# Fitting a nanobody to a TusA family sulfurtransferase

This site on a TusA family sulfurtransferase poses a mixed chemical problem: its strands carry hydrophobic side chains, while the neighboring loops are rich in acidic groups. A binder has to cover the former without stranding the latter away from water or a polar partner.

Target sequence: MHPEADRIIDAVGLYCPEPVLKLAEAFKTMESGRTLMITADDPGSLEDIPAWCRRTGNELVSIEEKDSIICAIIRKTSK

Starting nanobody (VHH): QVQLVESGGGVVQAGGSLRLSCAASGSSLRVIIVAWYRQAPGNVRRLVAAIILPFDLTNYEDSVRGRFTISRDNAENTVSLQMNSLKPEDTAIYYCNVKTKLRGSRTVYESWGQGTQVTVSS

This is the structural model for those sequences.
């Protein structure tokens, strides 16, 4: 069961590094403690999204893949 | 490849309800994500709600959460946006966006509806 997130962005159809760039752009305007769901289909996102979370200090709440679609939920915990 | 038919817009008083529909037809491509976007005058088109079909997940922008419900009708290949407790700030052109995927391929196709006007008067 996936919790709902406070925002959603859609990166399906985008190739590395564009999903992570879209994620970073969305986080610029997010308040600390809020969550964002991102959807993607570039298989590199399975590695790139967790790496981005570690690098930026944000919490990866979940990441799953089904039918070649990746759905990740990230909480803004930096600053 | 995918033909989209949007319907259900109109003029309604604040506090009222409307139901938008988006029917996809014409292609054997798998529908992966259906989303509704809206564009108010002078603003960019913004995501309102999405249903992610492989996960059977829905999600919403904060400003509509609890008031709008996106759902699908499996029998009719239709995705609907039920809009309740409408406010004047919900006034916008609403666009259906559909992403489809060819089986066995990374190729993603994106289709947009032509837009349907929703006007909420006080």
């Amino acid at each position: 069961m996936h919790p709902e997130a406070d925002r959603i962005i859609d990166a399906v159809g985008l190739y590395c590094p564009e999903p992570v760039l879209k994620l970073a752009e969305a986080f610029k305007t997010m308040e600390s403690g809020r969550t964002l769901m991102i959807t993607a289909d570039d298989p590199g996102s399975l590695e790139d999204i967790p790496a981005w979370c570690r690098r930026t200090g944000n919490e990866l709440v979940s990441i799953e893949e089904k039918d070649s679609i990746i759905c990740a939920i990230i909480r803004k915990t930096s600053k | 490849q995918v033909q989209l038919v949007e319907s259900g817009g109109g003029v309604v008083q604040a506090g009222g309800s409307l139901r938008l529909s988006c029917a996809a037809s014409g292609s054997s491509l798998r529908v992966i994500i259906v989303a509704w976007y809206r564009q108010a005058p002078g603003n960019v088109r913004r995501l309102v709600a999405a249903i992610i079909l492989p996960f059977d997940l829905t999600n919403y922008e904060d400003s509509v959460r609890g008031r709008f419900t996106i759902s699908r009708d499996n029998a009719e290949n239709t995705v609907s946006l039920q809009m309740n407790s409408l406010k004047p700030e919900d006034t916008a052109i609403y666009y259906c966006n559909v992403k489809t995927k060819l089986r066995g391929s990374r190729t993603v196709y994106e289709s947009w509806g032509q837009g349907t006007q929703v006007t909420v008067s006080s």

All structures and binding outcomes here are computed, not measured. Residues are numbered sequentially along each chain, not by an antibody scheme. Every change is made in the nanobody and compared with the reference, the best design so far, which is initially the starting nanobody.

## Trial 1

Judge the variant with asparagine 59 to aspartate and arginine 106 to lysine: does binding drop?

Result: Yes, predicted binding drops sharply, and no reliable pose emerges. In the reference, Asn59 in CDR2 hydrogen-bonds to the backbone of target Ala5, and Arg106 in CDR3 forms a salt bridge with target Asp41. Added negative charge may suit this acidic surface poorly, but either change could be responsible.

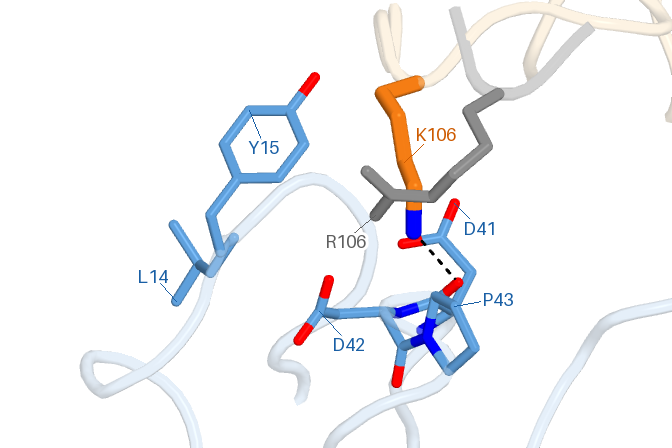
Arginine 106 to lysine near target Tyr15, Asp41 and Asp42, with the old side chain gray, the new one orange and target residues blue. Only one of the repeated predictions is pictured each time, with dashes for its possible hydrogen bonds; the text counts only contacts that most of the models share.

## Trial 2

Lysine 101 to histidine: keep or toss?

Result: Toss; predicted binding worsens. This CDR3 position trades its salt bridge with target Asp41 for a hydrogen bond. Histidine is mostly uncharged at neutral pH, so it probably complements the carboxylate less well.

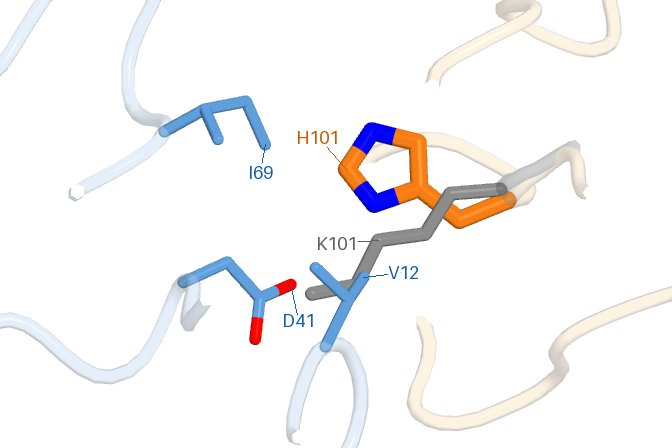
Lysine 101 to histidine near target Val12, Asp41 and Ile69, with the old binder laid onto the new pose.

## Trial 3

Are isoleucine 52 to phenylalanine, leucine 57 to phenylalanine and asparagine 59 to leucine tolerated together?

Result: No, much predicted affinity is lost, and the pose becomes uncertain. In the reference, these CDR2 residues touch target Thr39, His2 and Ala5, respectively. The rings may crowd the interface, and leucine cannot make asparagine's side-chain hydrogen bond, but the effects are inseparable.

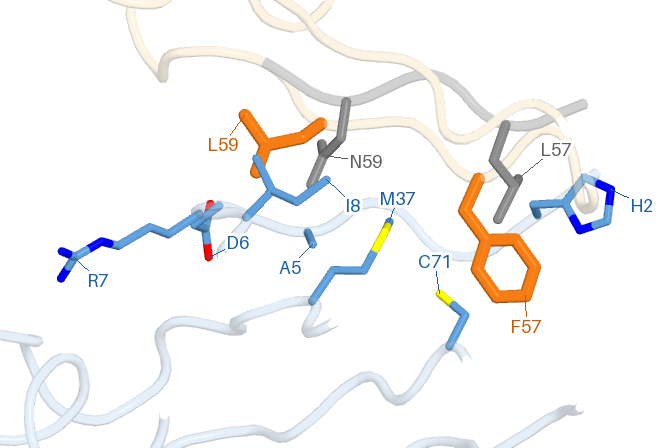
Asparagine 59 to leucine and leucine 57 to phenylalanine near target His2, Ala5, Ile8 and Met37.

## Trial 4

Would isoleucine 33 to valine with leucine 57 to glutamine hurt binding?

Result: Yes, the pair is predicted to hurt badly, leaving no dependable pose. Ile33 in CDR1 normally lies against target Val12 and Thr39, and Leu57 against target His2. Both changes remove hydrophobic surface, which may loosen the fit.

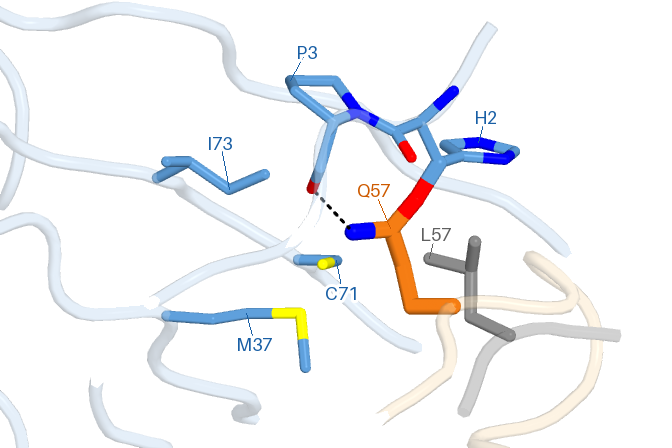
Leucine 57 to glutamine near target His2, Pro3 and Met37.

## Trial 5

Is leucine 29 to tyrosine worth pursuing?

Result: Not for binding, which is predicted to stay about the same. Neither side chain at this CDR1 position makes lasting contact with the target. Elsewhere, Asn59 stops packing against target Ala5, at little apparent cost.

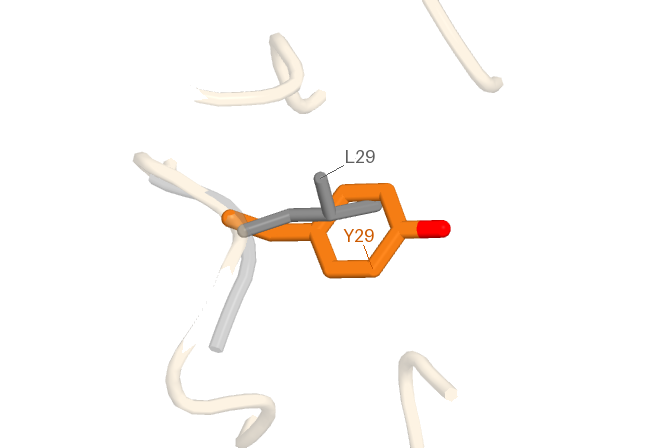
Leucine 29 to tyrosine, with no target residue near enough to draw.

## Trial 6

Judge isoleucine 52 to methionine with arginine 106 to leucine: does binding drop?

Result: Yes, it drops steeply in the prediction, with no trustworthy pose. Leucine cannot reproduce arginine's salt bridge with target Asp41, and flexible methionine may fit against target Thr39 less snugly than isoleucine. Either could explain the loss.

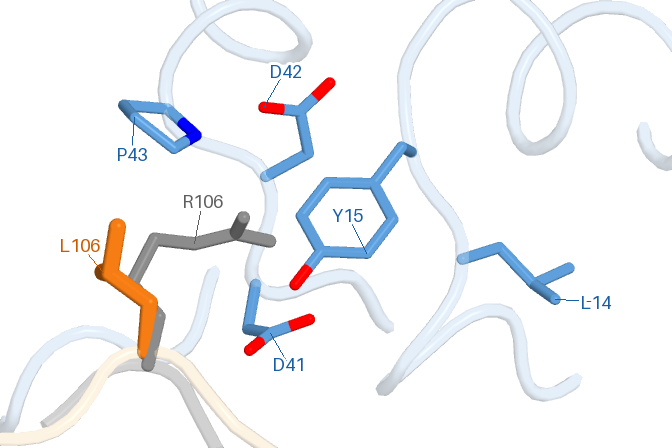
Arginine 106 to leucine near target Tyr15, Asp41 and Asp42, with the variant laid onto the earlier design's pose.

## Trial 7

Threonine 58 to leucine, asparagine 59 to aspartate and lysine 101 to arginine: keep or toss?

Result: Toss; predicted binding is far worse and the pose is unresolved. Thr58 only grazes target Glu4, and arginine preserves the charge facing target Asp41. Suspicion falls on Asp59, shared with trial 1, though it is never tested alone.

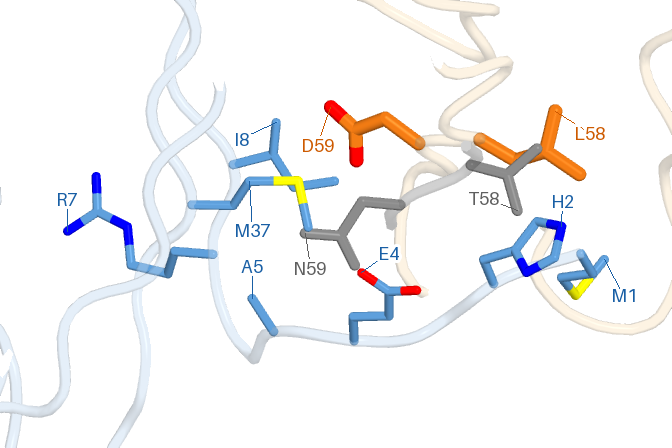
Asparagine 59 to aspartate and threonine 58 to leucine near target Glu4, Ala5, Ile8 and Met37.

## Trial 8

Is isoleucine 52 to serine tolerated?

Result: No, predicted affinity falls sharply, and no convincing pose remains. Ile52 rests on target Thr39, close to target Ile8 and Met37. Small, polar serine probably leaves this largely hydrophobic patch uncovered.

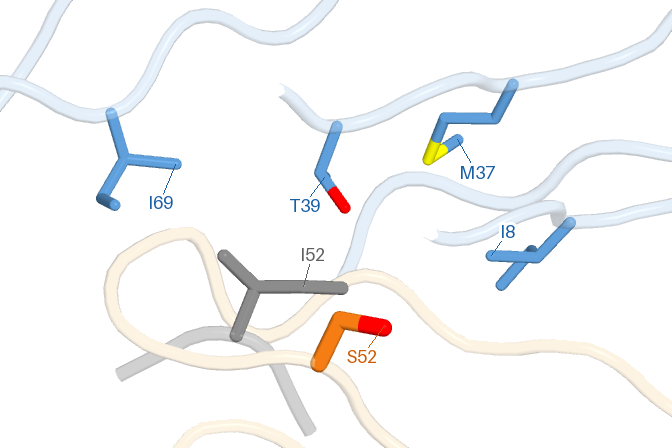
Isoleucine 52 to serine near target Ile8, Met37, Thr39 and Ile69.

## Trial 9

Would isoleucine 52 to aspartate hurt binding?

Result: Yes, it is predicted to hurt severely, again without a reliable pose. Replacing the nonpolar contact with target Thr39 by a carboxylate would likely bury a charge without a partner.

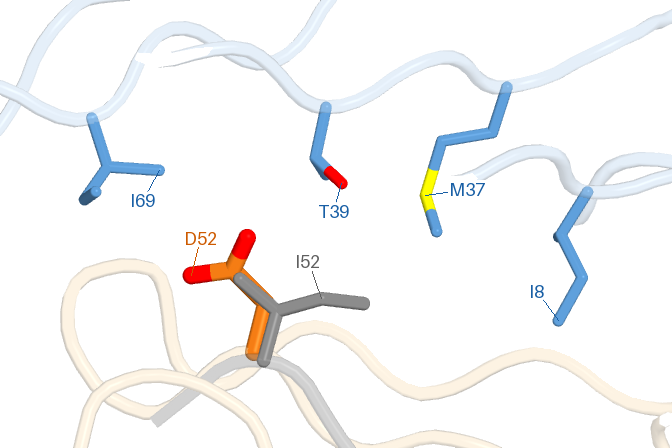
Isoleucine 52 to aspartate near target Ile8, Met37, Thr39 and Ile69.

## Trial 10

Is isoleucine 52 to leucine with lysine 99 to histidine worth pursuing?

Result: No, it is expected to bind far worse, and its pose is uncertain. Lys99 in CDR3 forms a salt bridge with target Asp10 and hydrogen-bonds to the backbone of target Val12. Histidine may manage neither, while leucine shifts the branch point beside target Thr39. Their separate costs are unknown.

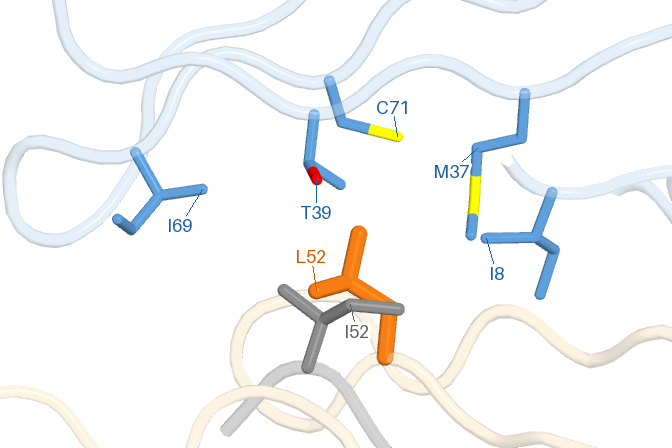
Isoleucine 52 to leucine near target Ile8, Met37, Thr39 and Cys71.

## Trial 11

Judge proline 54 to glutamine, leucine 57 to serine and arginine 106 to histidine together: does binding drop?

Result: No, predicted binding holds roughly steady, so the reference stays. Gln54 in CDR2 keeps contact with target Ile69 but loses the backbone hydrogen bond to target Lys66. Ser57 touches target Met37 instead of His2. His106 gives up the salt bridge but hydrogen-bonds to target Asp41 and the backbone of target Gly13 and Leu14. Gains may be offsetting losses.

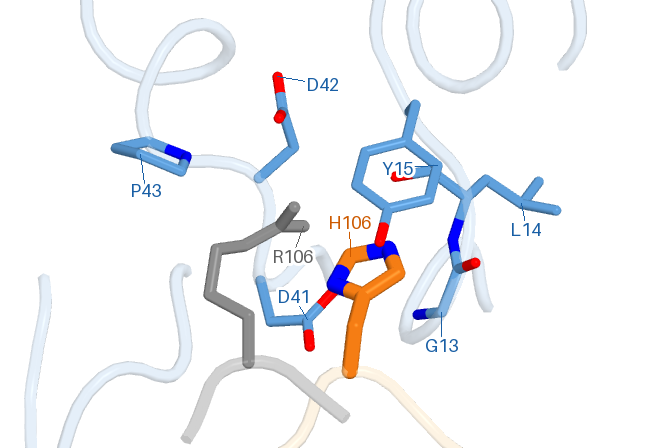
Arginine 106 to histidine near target Gly13, Leu14, Tyr15 and Asp41.

## Trial 12

Isoleucine 33 to tyrosine and phenylalanine 55 to tyrosine: keep or toss?

Result: Toss; predicted binding worsens, and the pose is in doubt. Phe55 in CDR2 nestles among target His2, Glu64, Glu65, Lys66, Ile69 and Cys71. An added hydroxyl may not fit there, or a ring at 33 may crowd target Val12 and Thr39.

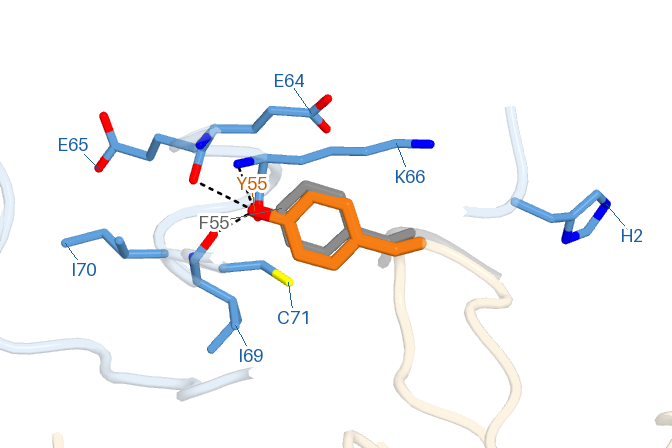
Phenylalanine 55 to tyrosine near target Glu64, Lys66, Ile69 and Cys71.

## Trial 13

Is leucine 57 to tryptophan tolerated?

Result: Yes, and predicted affinity even improves, making this the new reference. Leucine reaches only target His2, whereas tryptophan also touches target Pro3, Glu64 and Cys71. The broad indole probably fills space between the target's N-terminal segment and its strands. Thr58 gains a backbone hydrogen bond to target His2, although Asn59 loses some packing.

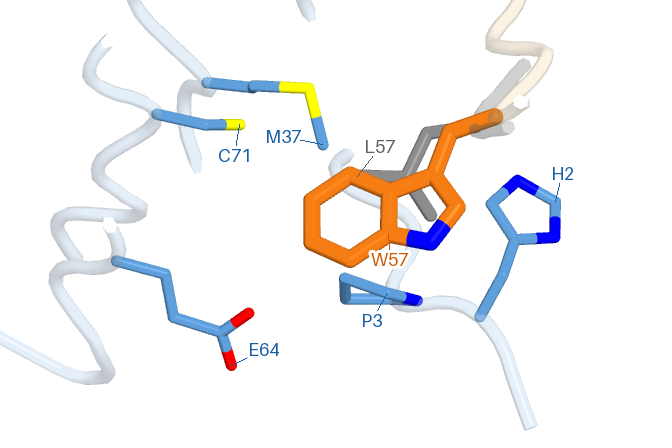
Leucine 57 to tryptophan near target His2, Pro3, Glu64 and Cys71.

## Trial 14

Would proline 54 to leucine hurt binding?

Result: Yes, it is predicted to hurt greatly. Leucine keeps the backbone hydrogen bond to target Lys66 and adds packing against target Lys66 and Asp67, while Ile33 loses touch with target Asp10 and Val12. The contacts do not clearly explain so large a loss, though a bulky nonpolar group may suit this charged turn poorly.

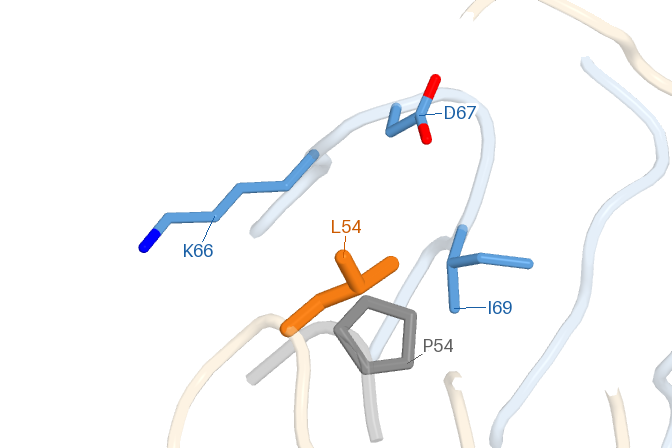
Proline 54 to leucine near target Lys66, Asp67 and Ile69.

## Trial 15

Are aspartate 56 to glycine, leucine 102 to isoleucine and valine 108 to proline worth pursuing together?

Result: No, modelled binding is much worse. Positions 56 and 102 make no stable target contact before or after, and Pro108 in CDR3 touches target Val12 and Gly13 as valine does. Elsewhere, backbone hydrogen bonds from Thr58 to target His2 and from Asp62 to target Asp6 disappear. Glycine or proline may be disturbing loop shape.

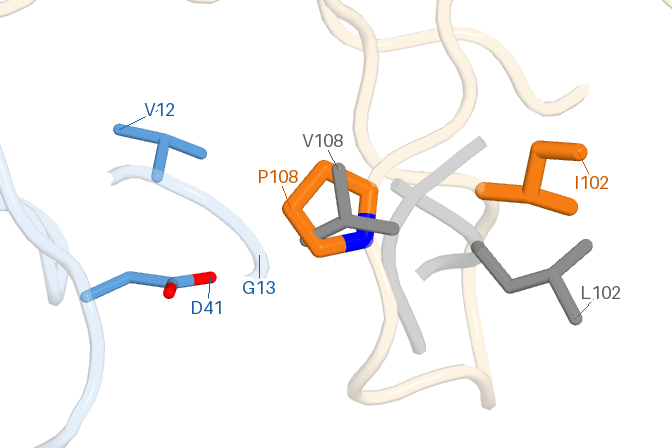
Valine 108 to proline and leucine 102 to isoleucine near target Val12, Gly13 and Asp41.

## Trial 16

Judge isoleucine 52 to valine, threonine 58 to phenylalanine and asparagine 59 to threonine together: does binding drop?

Result: No, predicted binding climbs, and all three changes enter the reference. Val52, branched like isoleucine but smaller, touches target Met37 and Cys71 as well as Thr39. Phe58 makes backbone-to-backbone hydrogen bonds with target Pro3 and Ala5. Thr59 hydrogen-bonds to the backbone of target Ala5 and lies along target Asp6 and Arg7. CDR2 appears to seat more closely, though no single change can claim the gain.

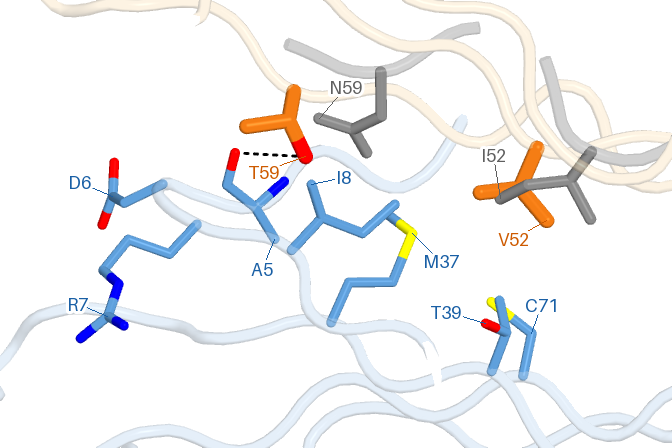
Asparagine 59 to threonine and isoleucine 52 to valine near target Ala5, Arg7, Met37 and Thr39.

## Trial 17

Proline 54 to lysine and phenylalanine 58 to threonine: keep or toss?

Result: Keep; predicted binding improves, and this becomes the reference. Lys54 adds a salt bridge with target Asp67 and a backbone hydrogen bond to target Lys66. The restored Thr58 loses packing against target His2 but retains the backbone pairing, so that pairing needs no ring. The new charge pair plausibly helps, but the changes are not tested separately.

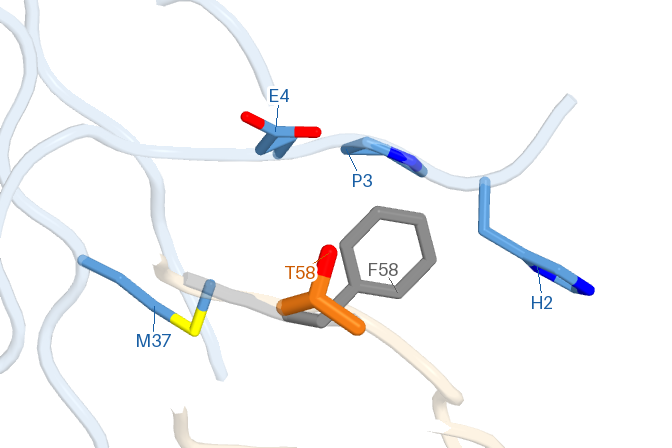
Phenylalanine 58 to threonine near target His2, Pro3, Glu4 and Met37.

## Trial 18

Are isoleucine 33 to valine and lysine 101 to phenylalanine tolerated together?

Result: No, predicted affinity declines. Val33 keeps contact with target Ile8 but loses target Asp10. Phe101 touches target Val12, Asp41 and Ile69 as lysine does, but cannot form the salt bridge, and Arg106 loses its own with target Asp42. The missing charge echoes trial 2, although valine may contribute.

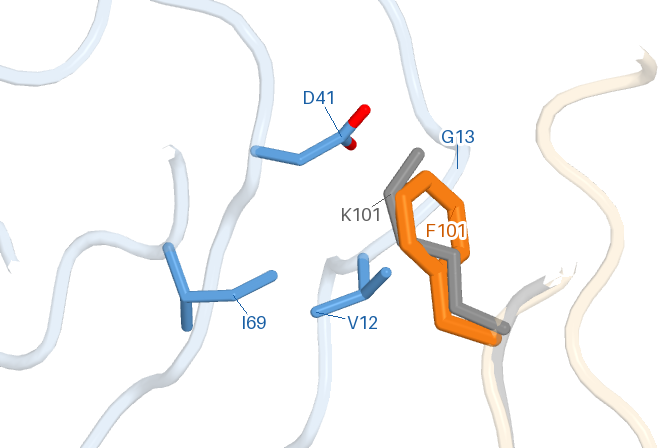
Lysine 101 to phenylalanine near target Val12, Asp41 and Ile69.

## Trial 19

Would lysine 99 to arginine hurt binding?

Result: No, it is predicted to have little effect, so lysine stays. In this reference, Lys99 merely packs against target Asp10. Arginine adds a salt bridge, but an extra contact need not bring a net gain.

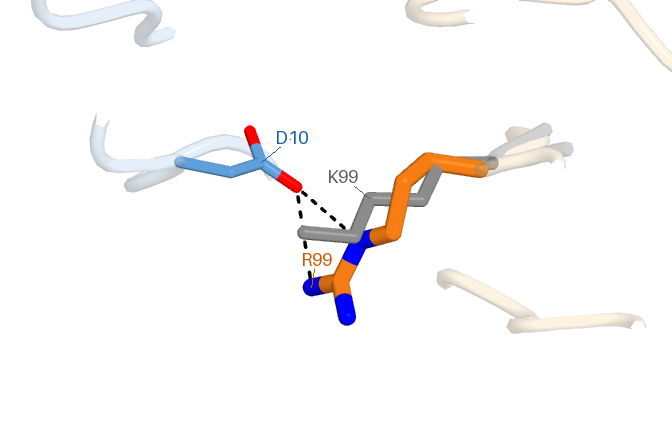
Lysine 99 to arginine beside target Asp10.

## The resulting design

The best design comes from trial 17. It carries Val52, Lys54, Trp57 and Thr59, all in CDR2, and is predicted to bind far better than the starting nanobody, with a confidently modelled interface.

Final sequence: QVQLVESGGGVVQAGGSLRLSCAASGSSLRVIIVAWYRQAPGNVRRLVAAIVLKFDWTTYEDSVRGRFTISRDNAENTVSLQMNSLKPEDTAIYYCNVKTKLRGSRTVYESWGQGTQVTVSS

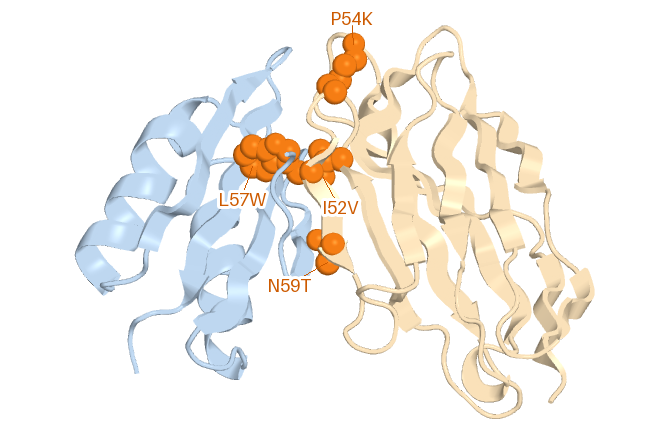
The final complex, with the target pale blue, the binder pale orange and side chains that differ from the start as orange spheres.

## What this target wants

The predictions favor a closely fitted CDR2. Position 52 suits a compact, beta-branched hydrophobic residue over target Thr39 and Cys71. Position 57 rewards tryptophan, which ends up spanning target Pro3, Met37, Cys71 and Ile73. Phe55 covers target Glu64 through Lys66 and Ile69, while the backbone at 58 and a small, neutral hydrogen-bonding residue at 59 hold the target's N-terminal segment.

Around this core, the predictions favor positive charges facing target acids, most clearly Lys101 at target Asp41. Lys54 meets target Asp67, Arg106 meets target Asp41 and Asp42, and either lysine or arginine serves at 99 beside target Asp10.

They argue against serine or aspartate at 52, leucine at 54 and loss of charge at 101. Aspartate at 59, replacements for Ile33, and glycine at 56 or proline at 108 are also suspect, though each is tested only alongside other changes.